Engineer: What surface does this antibody Fv cover on its target, a DUF5615 family PIN-like protein from Alphaproteobacteria?
The target sequence: MRFAIEACVPAQLAVALRAFGADVTLASGRPGMPDDEVLSGSVSRDRVLITSDKDFGELVFRDGKAAVGVVLIRFDIVFDVLADETAKRILALEGEGRGVFAVLERTSVRIRHMPG
The starting heavy and light chains: VH: EVQLQESGPSLVKPSQTLSLTCSVTGDSVTNESWSWIRKFPGNKLEYMGYIYDDGVTNYHPSLKSRISITRDTSKNQYYLQLNSVTTEDTATYYCASDDDYVWGAGTTVTVSS VL: DIVLTQSPATLSVTPGDSVSLSCRASQSIYSDLHWYQQKSHESPRLLIKYASTLMSGIPSRFSGSGSGTDFTLSINSVETEDFGMYFCQQARKRPYTFGGGTKLEIK

Analyst: It covers an arginine-rich patch: the N-terminal M1 and R2, helical R18 and R45, the strand from D23 to L26, and loop residues G21, D46, R47, E96 and R98. Binder residues carry H: or L:, target residues have no prefix, and numbering is sequential along each chain. Every structure and effect here comes from comparing computed models, and none is measured.

Engineer: How does the first trial, H:Y52D + H:D99E + L:Y96H, fare?

Analyst: H:Y52 lies against R18, D23 and V24, H:D99 pairs with R2 and R47 and touches R45, and L:Y96 grazes M1, R2 and D23. The set is predicted to impair binding severely. No reliable pose emerges, so the cause stays open.

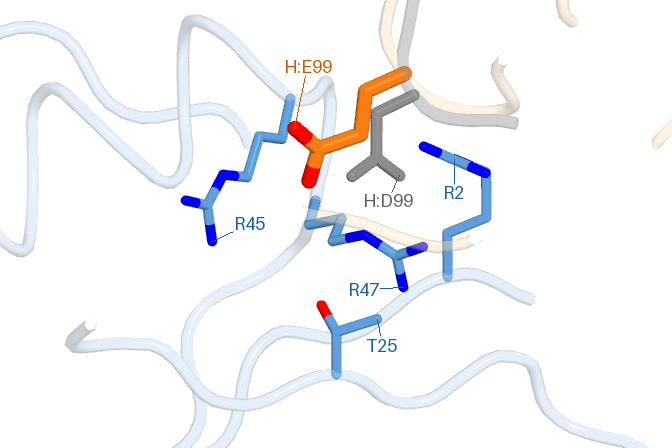
H:D99E is overlaid on the earlier pose near R2, R45 and R47, with the old side chain gray, the new one orange and the target blue. Here and below, any dashes link polar atoms that lie close in one sampled model; only those that persist from model to model count as bonds in the text.

Engineer: What about L:R94Y?

Analyst: L:R94 rests on G21 and D23, with a backbone hydrogen bond to the first and a salt bridge to the second. The edit comes out behind in the prediction. Tyrosine keeps the G21 contacts but leaves D23, which may be the cost.

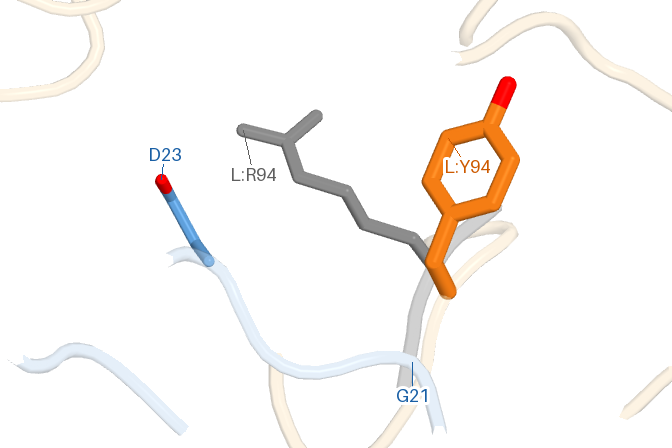
L:R94Y is shown with G21 and D23.

Engineer: And L:Y50K?

Analyst: L:Y50 leans on R98. This is expected to hurt. Lysine puts a positive charge beside that arginine, probably a poor substitute for a ring, and H:Y101 also loses D46.

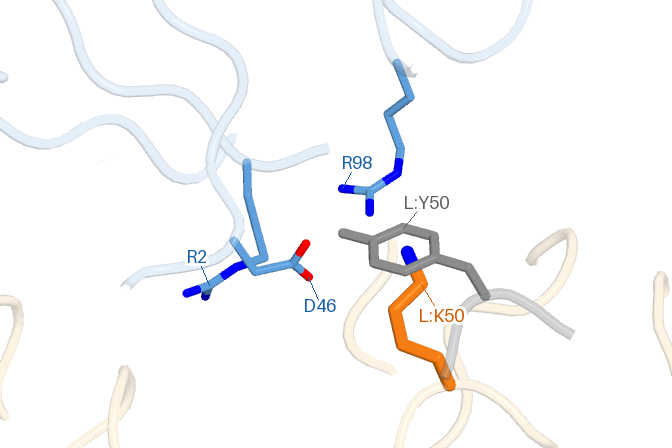
L:Y50K is shown with R2, D46 and R98.

Engineer: What happens with H:Y52F + H:D54E + L:Y50R?

Analyst: H:Y52 covers R18, D23 and V24, H:D54 forms a salt bridge with R18, and L:Y50 meets R98. The result is a large predicted loss, without a dependable pose. Arginine might repel R98, but no edit is isolated.

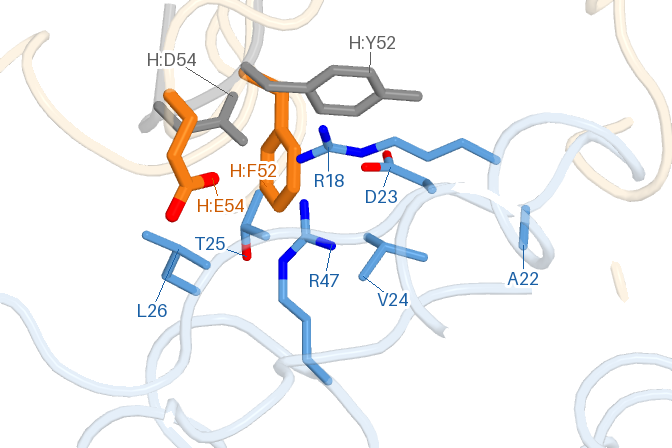
H:Y52F + H:D54E is overlaid on the earlier pose near R18 and D23 to L26.

Engineer: How does L:R94Q do?

Analyst: It replaces the arginine that holds G21 and pairs with D23. It outperforms in silico and becomes the current lead. Glutamine keeps the backbone bond to G21 and, unlike tyrosine, stays against D23. That suggests fit matters more here than the salt bridge.

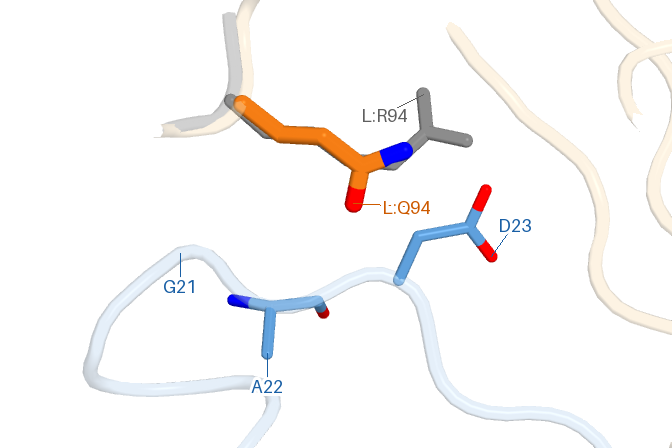
L:R94Q is shown with G21, A22 and D23.

Engineer: What does H:E32D do?

Analyst: H:E32 has no lasting contact with the target at this stage. The prediction is essentially level, so the current lead stays. The shorter aspartate finds no partner either.

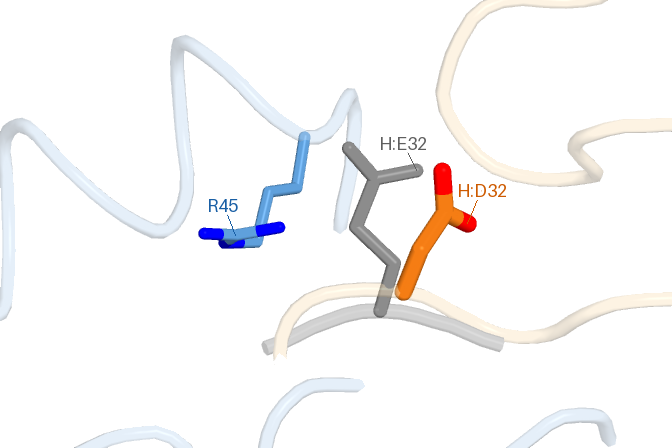
H:E32D is shown with R45.

Engineer: What about L:A91I + L:R92Y + L:K93S?

Analyst: L:A91 bonds backbone to backbone with M1, L:R92 touches M1 and pairs with E96, and L:K93 brushes F20 and G21. The set underperforms badly in silico. The M1 bond survives, but the E96 salt bridge goes and L:Q94 leaves D23, despite new heavy-chain contacts. Added bulk may shift the loop, though the edits cannot be separated.

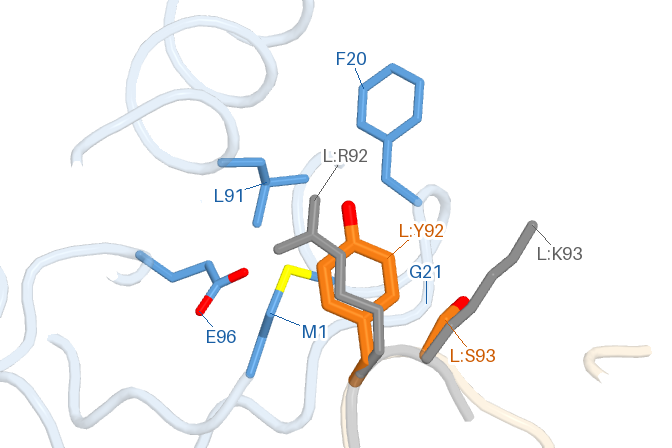
L:R92Y + L:K93S is shown with M1, F20, G21 and E96.

Engineer: And H:N31G + H:D53E + L:D32G?

Analyst: H:N31 has a backbone hydrogen bond to R45, H:D53 lies along T25 and L26 and bonds to the L26 backbone, and L:D32 sits near the like-charged E96. Together the edits are expected to hurt greatly. H:E53 gains a salt bridge with R45, but the hydrogen bonds to R45 and L26 vanish, and L:G32 makes no stable contact. The lost bonds, or loops loosened by glycine, could be responsible.

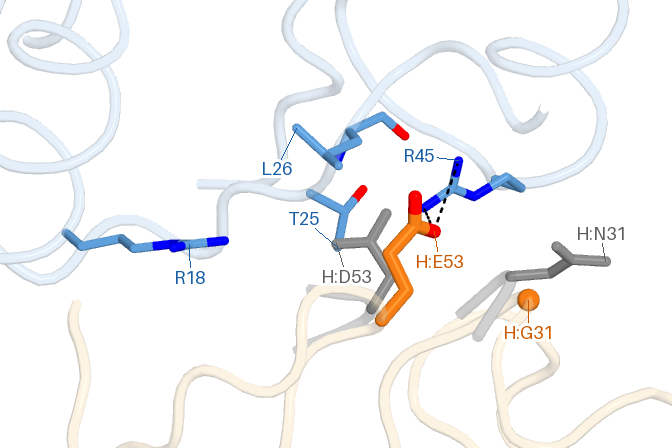
H:D53E + H:N31G is shown with T25, L26 and R45.

Engineer: How does H:N31S + H:D53N + L:K93R compare?

Analyst: The old residues bond to R45, hold T25 and L26, and skim F20 and G21, respectively. This set is predicted to improve binding and is now the current lead. H:S31 and H:N53 preserve the hydrogen bonds, L:R93 stays peripheral, and H:Y101 gains a bond to R2. Keeping the old geometry may help, but no single edit can take the credit.

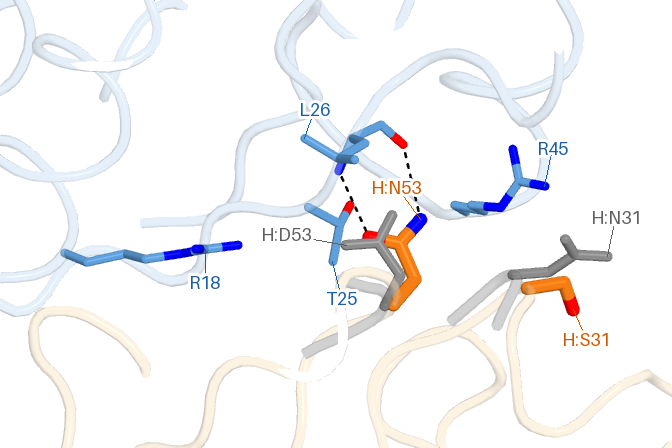
H:D53N + H:N31S is shown with T25, L26 and R45.

Engineer: What about H:Y52N?

Analyst: In the current lead, H:Y52 lies against R18 and D23. The edit comes out far behind in the prediction. Asparagine bonds to the V24 backbone but gives up that packing, and L:Q94 slips off D23. The ring's broad surface seems worth more than the new bond.

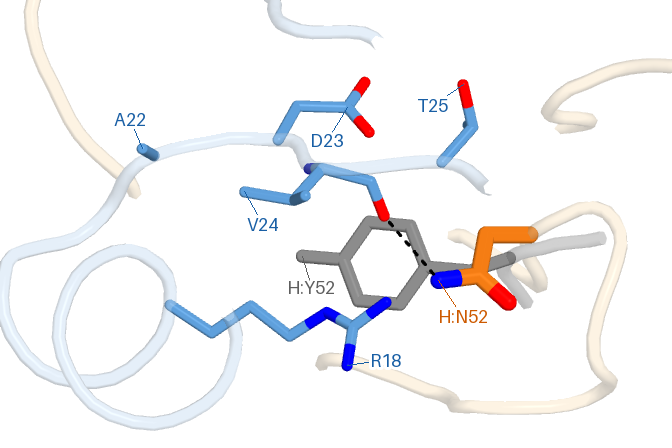
H:Y52N is shown with R18, D23 and V24.

Engineer: And L:R92Y alone?

Analyst: L:R92 touches M1, pairs with E96, and bonds to the backbones of M1 and L91. Predicted binding is about unchanged, and the edit is not kept. Tyrosine loses the salt bridge and the L91 bond but still holds M1 and rests on E96. Charge looks dispensable here, which points toward L:A91I or L:K93S in the earlier loss, albeit on a different background.

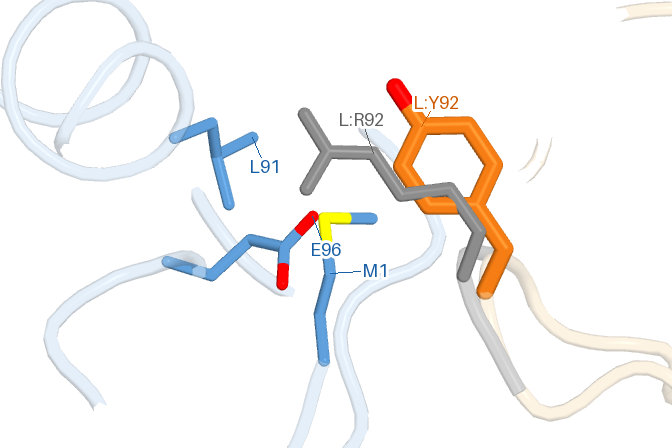
L:R92Y is shown with M1, L91 and E96.

Engineer: What does L:A91G do?

Analyst: L:A91 meets M1 through its backbone. The edit is a predicted gain and joins the current lead. Glycine keeps that bond, while H:D27 now pairs with R45 and L:D32 touches E96. Removing the methyl may let the Fv settle differently, though the local contacts don't explain the gain.

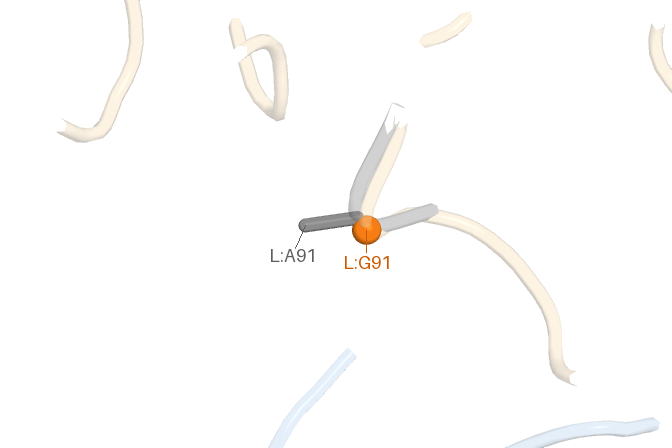
L:A91G is shown with no target residue close enough to draw.

Engineer: How about H:N53S + L:D32M + L:Q94K?

Analyst: H:N53 holds T25 and L26, L:D32 touches E96, and L:Q94 meets G21 and D23. The trial brings a large predicted loss. Lysine restores the D23 salt bridge and methionine reaches M1, G95 and E96, but serine only grazes the strand and loses the L26 bond. L:R92 also loses its packing with M1 and its bond to L91. The weakened strand contact is one plausible cause.

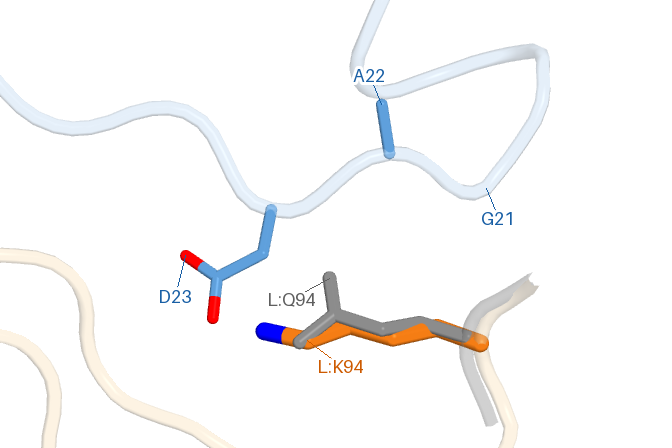
L:Q94K is shown with G21, A22 and D23.

Engineer: And L:D32R?

Analyst: L:D32 sits against E96, acid beside acid. Reversing the charge is predicted to impair binding. Arginine pairs with E96 and bonds to the G95 backbone, but it also approaches R98. L:Y50 loses a hydrogen bond to R98, and framework residue L:K49 loses its salt bridge with D46. Disturbing these neighbors probably outweighs the new pairing.

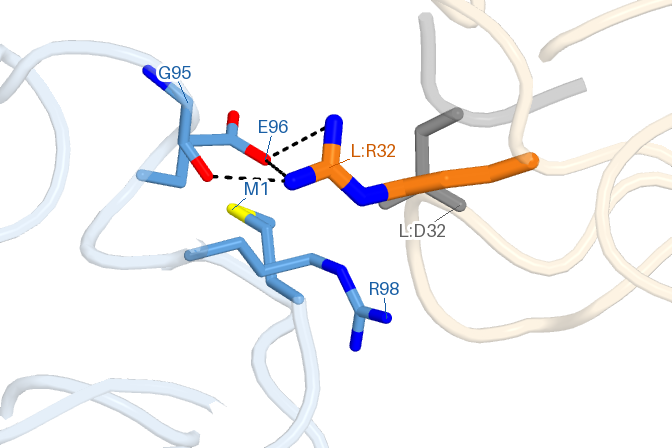
L:D32R is shown with G95, E96 and R98.

Engineer: What about H:N53Q + H:D54A + H:D99N?

Analyst: H:N53 bonds to the L26 backbone, H:D54 pairs with R18 and touches L26, and H:D99 pairs with R2 and R47. The set is expected to hurt severely, and the complex has no trustworthy pose. Removing acids that face arginines is a likely reason, although their separate effects are unknown.

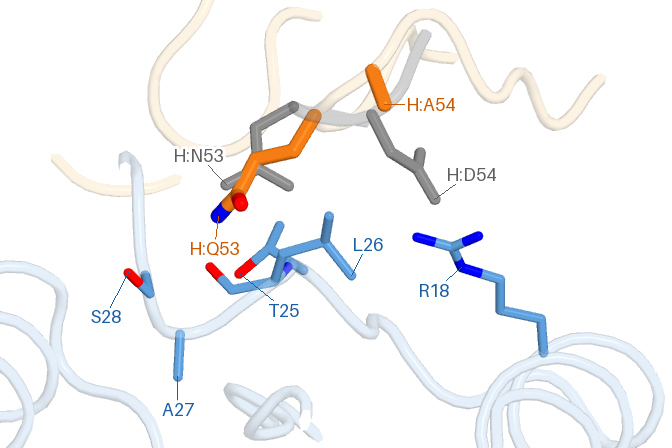
H:N53Q + H:D54A is overlaid on the earlier pose near R18, T25 and L26.

Engineer: Which design is best overall?

Analyst: The one carrying H:N31S + H:D53N + L:A91G + L:K93R + L:R94Q. It comes out far ahead of the start in the prediction, with a confidently modelled interface.
Its sequence: VH: EVQLQESGPSLVKPSQTLSLTCSVTGDSVTSESWSWIRKFPGNKLEYMGYIYNDGVTNYHPSLKSRISITRDTSKNQYYLQLNSVTTEDTATYYCASDDDYVWGAGTTVTVSS VL: DIVLTQSPATLSVTPGDSVSLSCRASQSIYSDLHWYQQKSHESPRLLIKYASTLMSGIPSRFSGSGSGTDFTLSINSVETEDFGMYFCQQGRRQPYTFGGGTKLEIK

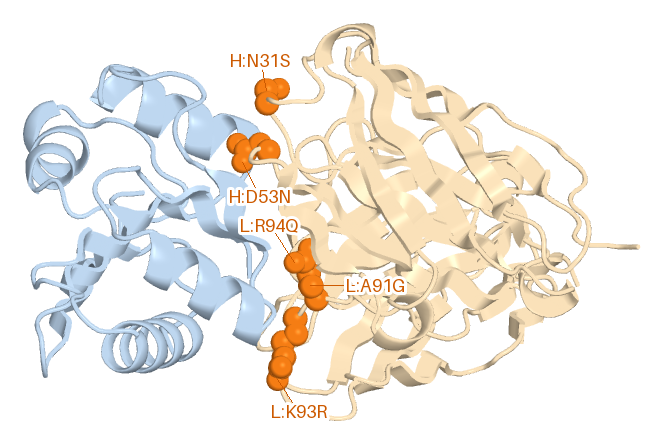
The final complex shows the target in pale blue and the binder in pale orange, with changed side chains as orange spheres.

Engineer: So what does this target want from a binder?

Analyst: The predictions favor acids facing its arginines: H:D54 at R18, H:D99 at R2 and R47, and H:D27 and H:E32 at R45. The evidence is indirect, since H:D54 and H:D99 change only alongside other edits. They also favor tyrosines at H:52 against R18 and D23 and at L:50 against R98, with H:Y101 and L:K49 holding D46.

Hydrogen bonds involving backbone run through the best design: H:S31 to R45, H:N53 to L26, L:G91 and L:R92 to M1, and L:Q94 to G21. Glycine suits L:91, glutamine suits L:94, and L:92 accepts arginine or tyrosine.

The models argue against positive charge near R98, shrinking H:Y52, and tyrosine at L:94. They also discourage chasing a new salt bridge at the expense of existing hydrogen bonds and packing.